Interviewer: The target is a RidA family protein from Pseudomonadota, with this sequence: MSAKPPLSPARVVGNLVFTSGQLARGADGAIVAGGIEAQAKQVMANLAEVLADNGCTPADVVKVTAWLTDASYGAAFNAAYREVFGEPYPARSTVVSGLLAPDALIEVEAIALKP

The starting binder is a nanobody, numbered sequentially along its chain: EVQLVESGGGLVQAGGSLRLSCAASGSIVRSIISRWYRQAPGKQRELVASIISEEYISYVDSVKGRFTISRDNAENTLYLQMNSLKPEDTAVYYCWDFIARRGGIIYWGQGTQVTVSS

Structure prediction before any mutation:
């Protein structure tokens, strides 16, 4: 058993839901294989689950922040992003940054407005 | 409207096998990622297996080597082959699918009971 990190999966303030950053962790808690294409899909699914736990869908998201470990990952990220979000798209910031988890290529957080 | 329907559960002796199916009914587009969850009496629902693009798979440690997740995209059907079943695997098993449809939407199945007798 591992100690829980000092964070909430999401916090709700009024009708706004703020998620923690999501990593591409699979069923065993490890970052999934398959590079950025697989990790982006897994991150989006993990994000959607946190949103659903708080009564939201991706359609309710108004802001996304994404961290990629390499600029070349932008196209794969956009491909997964386009499958998950539609018009009107959330406002978005996407930056290159190191991540704390080994093997993680992407981290994504969202702010959603409860319907 | 998409609905996910599980089948293949039942009562089996320890050491036995079952194959669960989860068929999508209604209009369906494209699965982004599919999962099986299970919930034993008195316990929290836990993620058992996850599959991305028929290829990138993860399992909870307690089922590795015994369970195999797969997806037939032509049939829009998700499978869980469960071998070497143990009493600890007794639970309601749920399929879960994150489907690209006007943005991503999570769908849950109704659950199918698996009971493993010792």
């Amino acid at each position: 058993m591992s100690a829980k990190p000092p964070l909430s999966p999401a916090r709700v303030v009024g009708n706004l839901v703020f998620t923690s950053g999501q990593l591409a962790r699979g069923a065993d808690g490890a970052i999934v294989a398959g590079g950025i294409e697989a990790q982006a899909k897994q991150v989006m699914a993990n994000l959607a689950e946190v949103l659903a736990d708080n009564g939201c869908t991706p359609a309710d998201v108004v802001k996304v922040t994404a961290w990629l470990t390499d600029a070349s990952y932008g196209a794969a990220f956009n491909a997964a992003y386009r499958e998950v979000f539609g018009e009107p798209y959330p406002a978005r910031s996407t930056v290159v940054s190191g991540l704390l988890a080994p093997d993680a290529l992407i981290e994504v957080e969202a702010i959603a407005l409860k319907p | 409207e998409v609905q996910l329907v599980e089948s293949g559960g039942g009562l089996v002796q320890a050491g036995g096998s079952l194959r669960l199916s989860c068929a999508a009914s209604g209009s369906i587009v494209r699965s982004i990622i599919s999962r099986w969850y299970r919930q034993a009496p008195g316990k929290q629902r836990e993620l058992v297996a996850s599959i991305i693009s028929e290829e990138y798979i993860s399992y909870v440690d307690s089922v590795k080597g015994r369970f195999t997740i797969s997806r037939d995209n032509a049939e829009n059907t998700l499978y869980l082959q469960m071998n070497s079943l143990k009493p600890e695997d007794t639970a309601v098993y749920y399929c879960w699918d994150f489907i690209a449809r006007r943005g991503g939407i999570i769908y849950w199945g109704q659950g199918t009971q698996v009971t493993v007798s010792s």

Designer: All structures here are computed, and every change in binding is a prediction rather than a measurement.

Interviewer: Is there any binding benefit from Tyr56Asn and Gly104Ala in the binder?

Designer: Yes, a predicted benefit, so this mutant becomes the running best. In CDR2, Asn56 keeps the tyrosine's contact with target Ala38 but gives up Ala33 and Gly34. In CDR3, Ala104 keeps the backbone hydrogen bond to target Val84 and adds packing against it. Binder Phe98 and Ile105 also reach target Pro58 and Thr57. A snugger CDR3 may explain the gain, though neither change is tested alone.

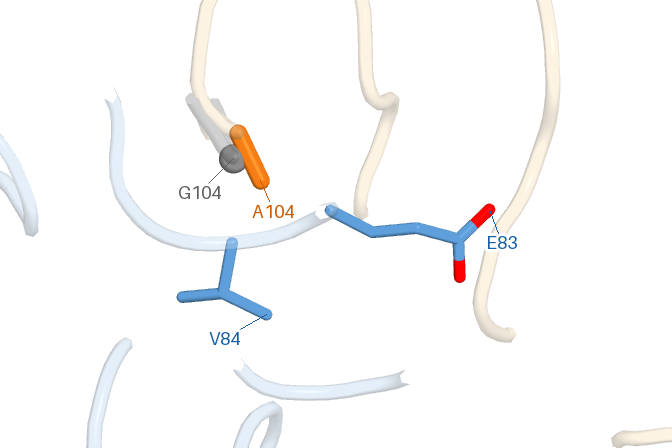
Gly104Ala beside target Glu83 and Val84, with the old side chain gray, the new one orange and target residues blue. Here and below, any dashes link polar atoms that lie close in one sampled model; some don't hold up in repeat predictions, and the text doesn't count them.

Interviewer: Do Asn56Lys and Phe98Asn cost us anything in binding?

Designer: Yes, predicted binding falls sharply, and no reliable pose emerges. Binder Asn56 rests on target Ala38, while Phe98 in CDR3 covers Met44, Ala45, Ala48, Pro58 and Val84. A small polar amide probably suits that hydrophobic patch poorly, although the lysine could contribute.

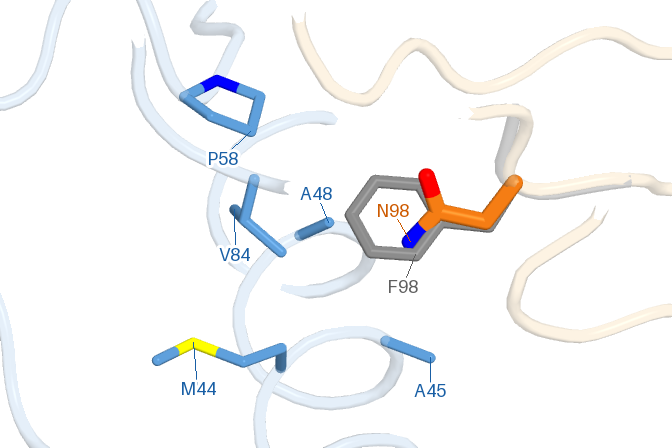
Phe98Asn laid onto the earlier pose, with target Met44, Ala45, Ala48, Pro58 and Val84.

Interviewer: Would a mutant with Tyr59Asp and Ala104Phe outcompete the running best?

Designer: No, it is predicted to lose badly, with no dependable pose. Binder Tyr59 in CDR2 only grazes target Ala27 and Asp28, whereas Ala104 lies tight against Val84. A ring there may force the backbones apart, and the new aspartate may repel target Asp28.

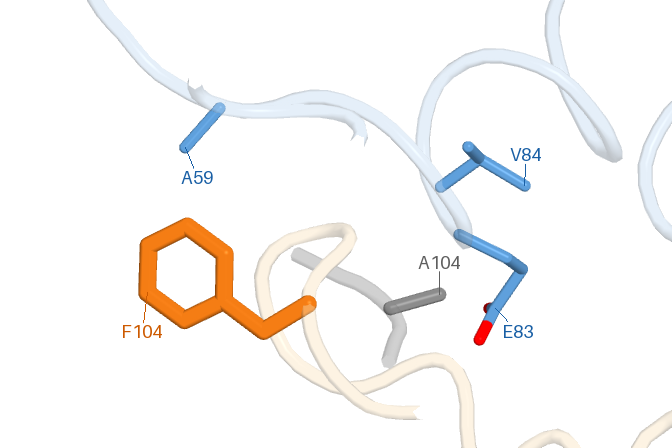
Ala104Phe with target Ala59, Glu83 and Val84.

Interviewer: Do Arg30Tyr and Gly103Ser weaken the binder's hold?

Designer: No, the modelled hold is about the same, and we keep the running best. In CDR1, Tyr30 replaces a salt bridge to target Glu83 with a hydrogen bond. In CDR3, Ser103 rests against target Phe85, which glycine only brushes, but binder Ile105 leaves target Thr57. Small gains and losses may cancel.

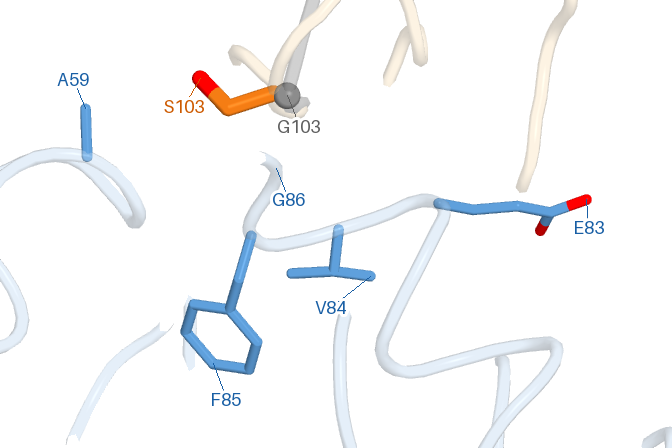
Gly103Ser with target Ala59 and the stretch from Glu83 to Gly86.

Interviewer: Is Ser58Leu with Phe98Tyr predicted to be an improvement?

Designer: No, a large step backward, without a credible pose. Binder Ser58 in CDR2 nestles against target Gly26 and Ala27 and hydrogen-bonds to the Ala27 backbone, a bond leucine's side chain cannot make. Tyr98 would bring a hydroxyl to the hydrophobic patch. Either could be responsible.

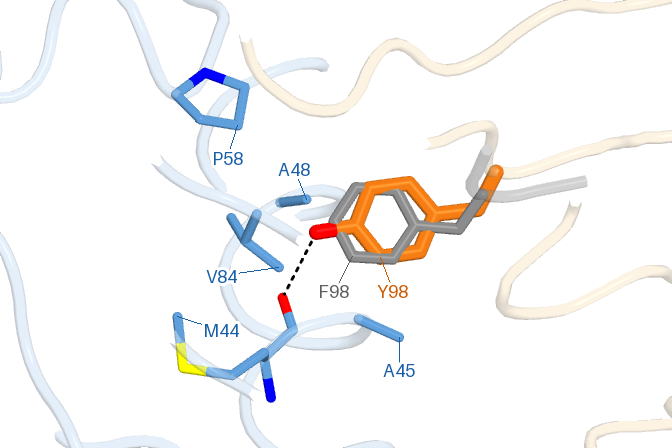
Phe98Tyr with target Met44, Ala45, Ala48, Pro58 and Val84.

Interviewer: Any benefit from Ser53Asp and Gly103Asn?

Designer: Yes, predicted binding improves, and this is the new running best. Binder position 53 in CDR2 has no steady contact before or after. Asn103, however, lies against target Ala59 and Phe85 and hydrogen-bonds to the Gly86 backbone, and binder Arg102 gains a backbone bond to Gly86 too. Asparagine may reach farther along this loop than glycine or serine, though the aspartate's share is unknown.

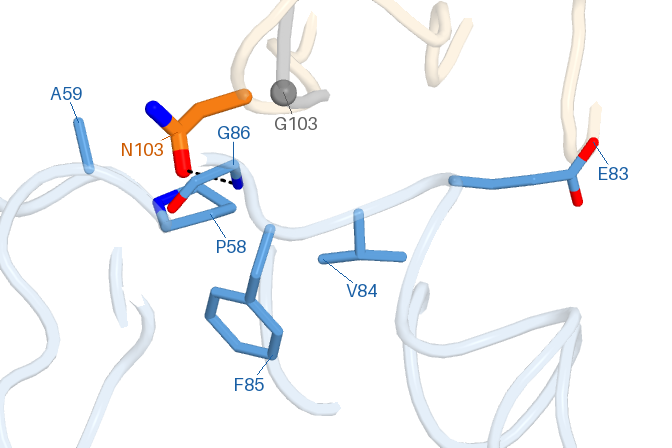
Gly103Asn with target Pro58, Ala59 and Glu83 through Gly86.

Interviewer: Do Ile28Asn and Ile33Val, both in CDR1, cost us anything?

Designer: No, the mutant gains predicted binding and becomes the running best. Binder position 28 makes no lasting contact either way. Val33 keeps target Lys41 and Ala45 but loses Gln42, while binder Trp96 in CDR3 now meets Ala45. The shorter side chain may let the target helix settle closer, but the contacts don't establish that.

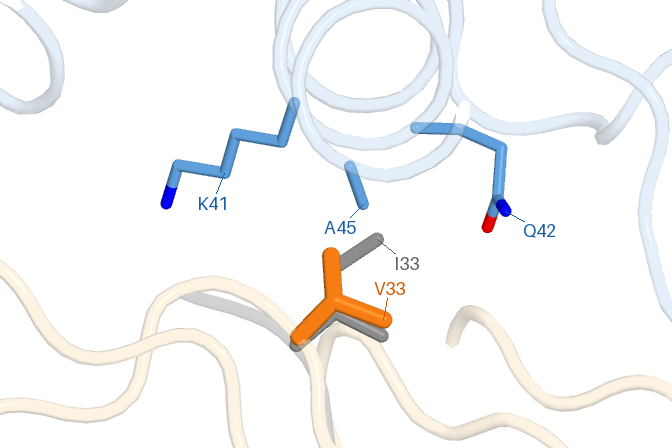
Ile33Val with target Lys41, Gln42 and Ala45.

Interviewer: Would Trp96Tyr with Asn103Asp outcompete the running best?

Designer: No, it is expected to lose by a wide margin. The smaller Tyr96 hardly reaches target Ala45. Asp103 keeps the bond to target Gly86 but loses Pro58, and binder Arg102 loses a hydrogen bond to the target's Glu87 backbone. Thinner packing could be to blame, as could a negative charge placed against a largely nonpolar surface.

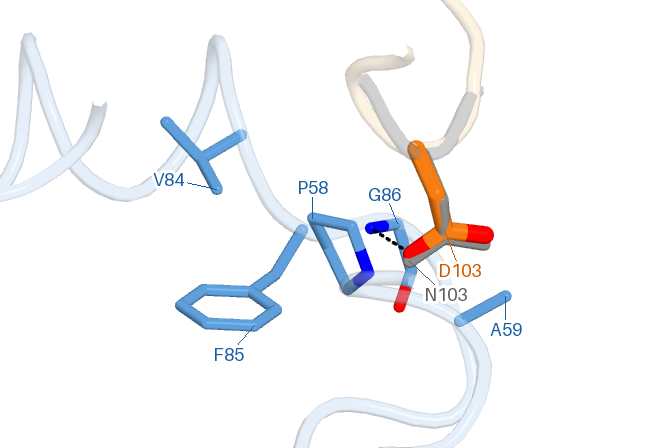
Asn103Asp with target Pro58, Ala59, Val84, Phe85 and Gly86.

Interviewer: Do Ile32Asn and Ala100Asn reduce the hold?

Designer: Yes, the predicted hold is greatly reduced. In CDR1, Ile32 lies against target Lys41 and Glu83, whereas Asn32 only skims Glu83. In CDR3, Asn100 adds hydrogen bonds to Glu83, which alanine scarcely touches, but binder Arg102 loses its bonds to target Gly86 and Glu87. The new polar contacts apparently cannot make up for lost packing and backbone bonding.

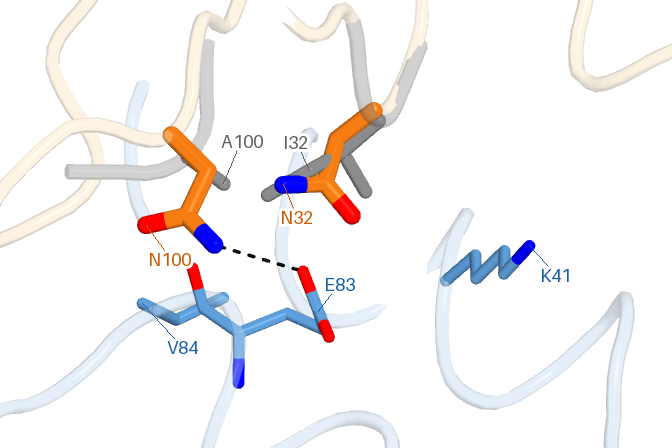
Ile32Asn and Ala100Asn with target Lys41, Glu83 and Val84.

Interviewer: Is Tyr59His with Arg102Lys an improvement?

Designer: No, the two are predicted to be roughly equal, so the running best stays. Binder His59 remains at the fringe of target Ala27 and Asp28. Lys102 drops the hydrogen bond to target Glu87 but keeps the backbone bond to Gly86, suggesting that the bond to Glu87 is dispensable.

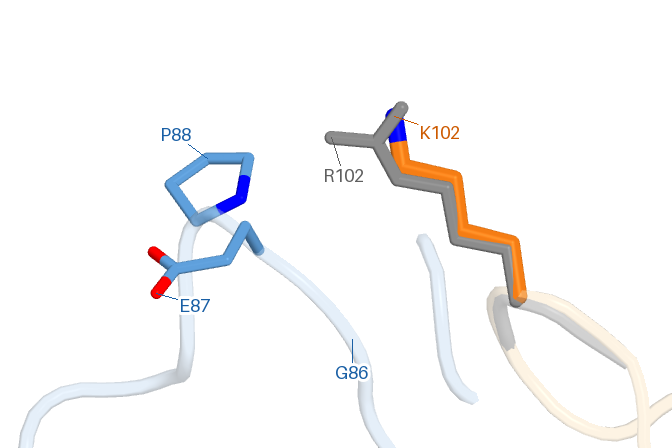
Arg102Lys with target Gly86, Glu87 and Pro88.

Interviewer: Any binding benefit from Ile32Gln and Trp96Leu?

Designer: None. The pair is a severe predicted liability and leaves the pose uncertain. Glutamine puts a polar group where binder Ile32 meets target Lys41 and Glu83, and leucine removes the broad ring resting on Ala45. Both positions also figure in earlier losses, so I can't separate their effects.

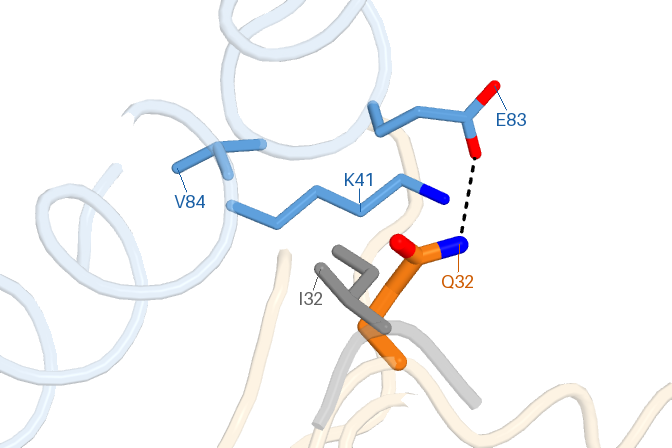
Ile32Gln with target Lys41, Glu83 and Val84.

Interviewer: Do Arg35His and Ala104Leu cost us binding?

Designer: Yes, much of the predicted binding is lost, along with any convincing pose. Binder Arg35 in CDR1 hydrogen-bonds to target Asn46 and forms a salt bridge with Glu49. Histidine is shorter and mostly neutral, so it probably cannot substitute. Leu104, like phenylalanine, may also be too bulky beside target Val84.

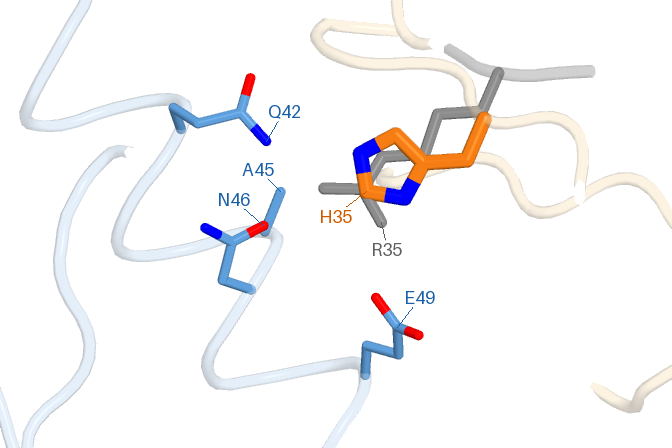
Arg35His with target Gln42, Ala45, Asn46 and Glu49.

Interviewer: Would Arg30Lys with Ser58Asp outcompete the running best?

Designer: Plausibly not; they look evenly matched in the prediction, so neither change is kept. Lys30 preserves the salt bridge to target Glu83. Asp58 loses packing on target Ala27 but still hydrogen-bonds to its backbone, so a short polar side chain seems sufficient. Binder Asp61 also comes near target Asp28, a pairing of like charges.

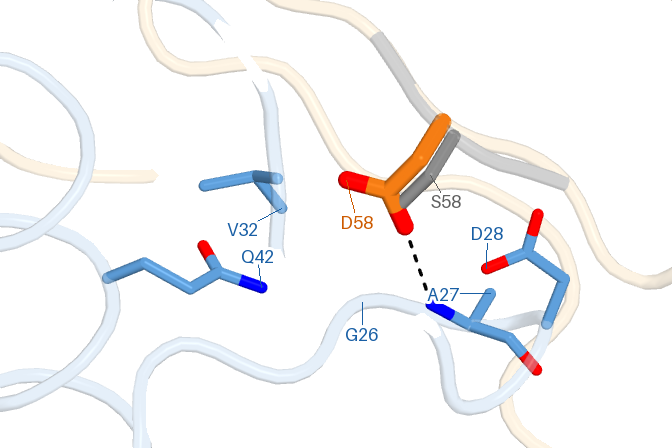
Ser58Asp with target Gly26, Ala27, Asp28, Val32 and Gln42.

Interviewer: Do Arg30Ile and Arg102Ser loosen the hold?

Designer: No, the computed hold is essentially unaffected, and the running best stands. Ile30 gives up the salt bridge to target Glu83. Ser102 loses the bond to target Glu87 but retains the backbone bond to Gly86. Neither arginine side chain appears essential.

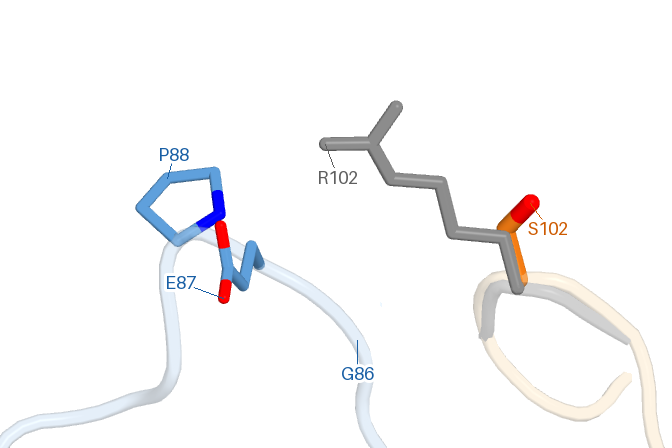
Arg102Ser with target Gly86, Glu87 and Pro88.

Interviewer: Is Val33Glu with Ser58Lys predicted to be an improvement?

Designer: No, it is a major step backward, with no trustworthy pose. Glutamate would put a charge where binder Val33 fits against target Lys41 and Ala45, and the nearby lysine may not repay the cost of shedding water. Lys58 may also be too long for serine's place beside target Gly26 and Ala27.

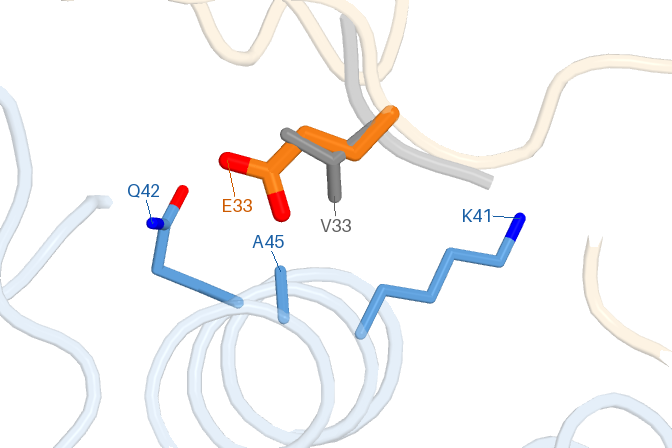
Val33Glu laid onto the earlier pose, with target Lys41, Gln42 and Ala45.

Interviewer: Any benefit from Arg30Lys and Ile52Asp?

Designer: No predicted benefit and no harm, so we keep the running best. Lys30 again pairs with target Glu83. In CDR2, Asp52 gives up most of isoleucine's packing on target Ala38 and Lys41, but binder Asp53 now forms a salt bridge with Lys41, and Arg35 bonds to target Gln42. These polar gains may offset the loss.

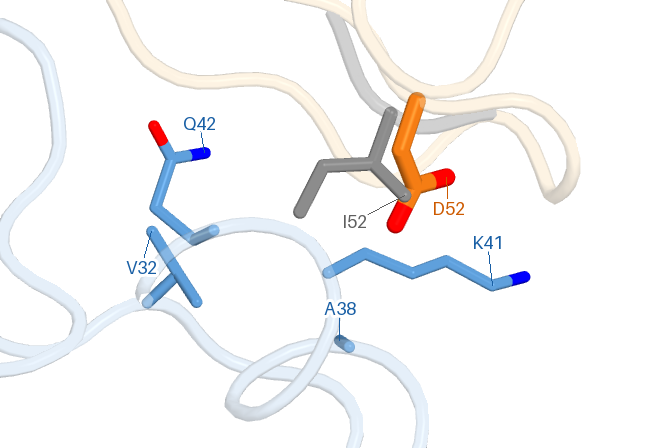
Ile52Asp with target Val32, Ala38, Lys41 and Gln42.

Interviewer: Do Arg35Phe and Ser58Leu cost us anything?

Designer: Yes, predicted binding drops steeply, and the pose is unresolved. Phe35 cannot reproduce arginine's polar bonds to target Asn46 and Glu49, and the Leu58 side chain cannot bond to the target's Ala27 backbone. Both changes remove polar anchors, so either or both may matter.

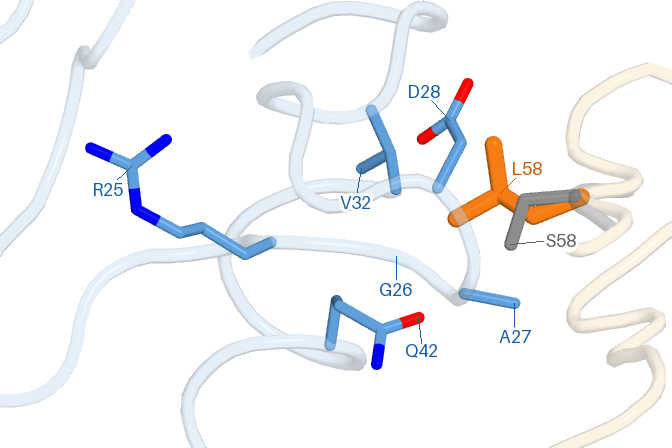
Ser58Leu laid onto the earlier pose, with target Arg25 through Asp28, Val32 and Gln42.

Interviewer: Would Ile32Tyr with Arg102Lys outcompete the running best?

Designer: No, it is predicted to lose. Tyr32 keeps target Lys41 and Glu83 and adds Ala80 and Val84, yet Lys102 loses the bonds to Gly86 and Glu87. Since lysine is tolerated there in an earlier mutant, I suspect the larger ring nudges CDR3 off the target loop.

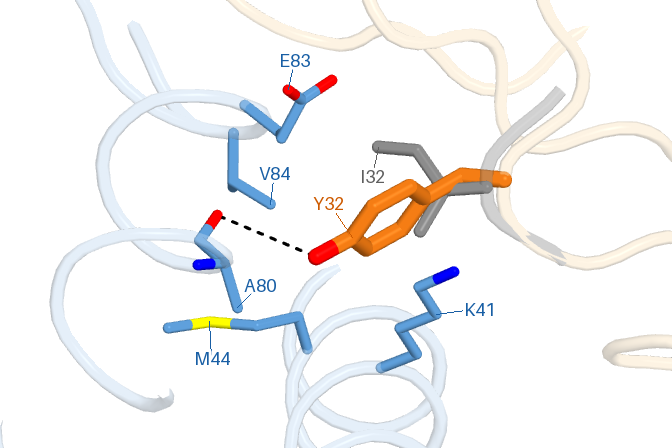
Ile32Tyr with target Lys41, Met44, Ala80, Glu83 and Val84.

Interviewer: Do Arg30Lys and Ala104Ser reduce the hold?

Designer: Yes, the modelled hold is weaker. Lys30 keeps its salt bridge and is tolerated in other mutants, which points toward the serine. Ser104 retains its contacts with target Val84 and adds a hydrogen bond to the Glu83 backbone, but binder Phe98 loses target Pro58 and Arg102 loses Glu87. Even a hydroxyl may shift this closely fitted loop.

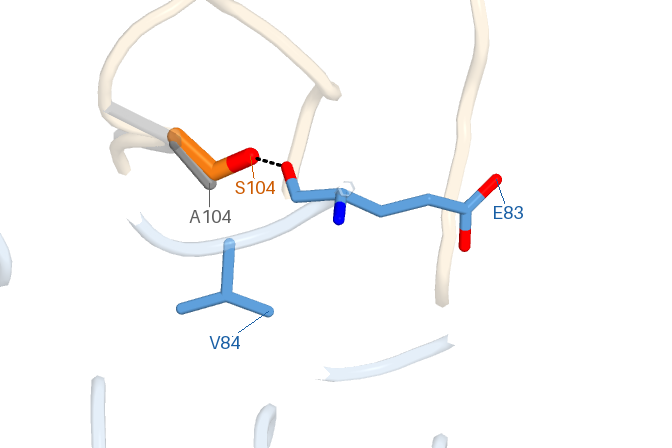
Ala104Ser with target Glu83 and Val84.

Interviewer: Which design is best overall?

Designer: The one carrying Ile28Asn, Ile33Val, Ser53Asp, Tyr56Asn, Gly103Asn and Gly104Ala. It is predicted to bind far better than the starting nanobody, with a confidently modelled interface. Its sequence is: EVQLVESGGGLVQAGGSLRLSCAASGSNVRSIVSRWYRQAPGKQRELVASIIDEENISYVDSVKGRFTISRDNAENTLYLQMNSLKPEDTAVYYCWDFIARRNAIIYWGQGTQVTVSS

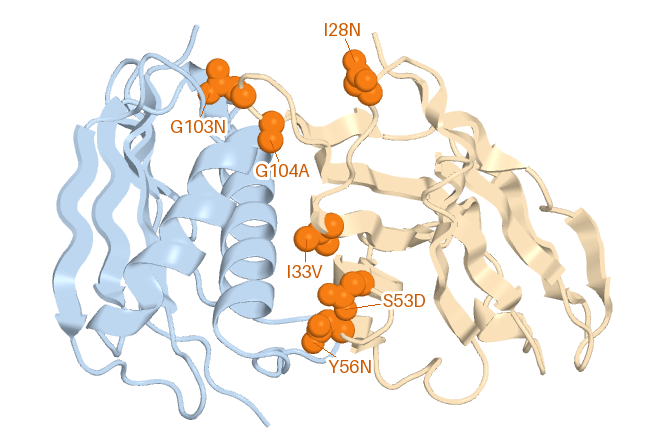
The whole final complex, with the target pale blue, the binder pale orange and side chains that differ from the start as orange spheres.

Interviewer: What does this target want from a binder?

Designer: The changes come in pairs, so single positions are inferences, but the predictions favor hydrophobic cover for the target's helical face. That means binder Phe98 over target Met44, Ala45, Ala48, Pro58 and Val84, Trp96 on Ala45, and compact aliphatic side chains at binder positions 32 and 33.

They also favor CDR3 lying close along target Val84 to Gly86, with alanine at binder position 104, neutral asparagine at 103 and a backbone bond from 102. Polar anchors complete the site: binder Arg35 reaching target Asn46 and Glu49, and a short hydrogen-bonding side chain at 58 for the target's Ala27 backbone. Binder positions 30 and 52 and the side chain at 102 look more forgiving.

The predictions argue against adding polar groups to the hydrophobic contacts, replacing Arg35, or adding bulk at binder positions 32, 58 and 104. An extra contact seems to help only if the existing packing and backbone bonds survive.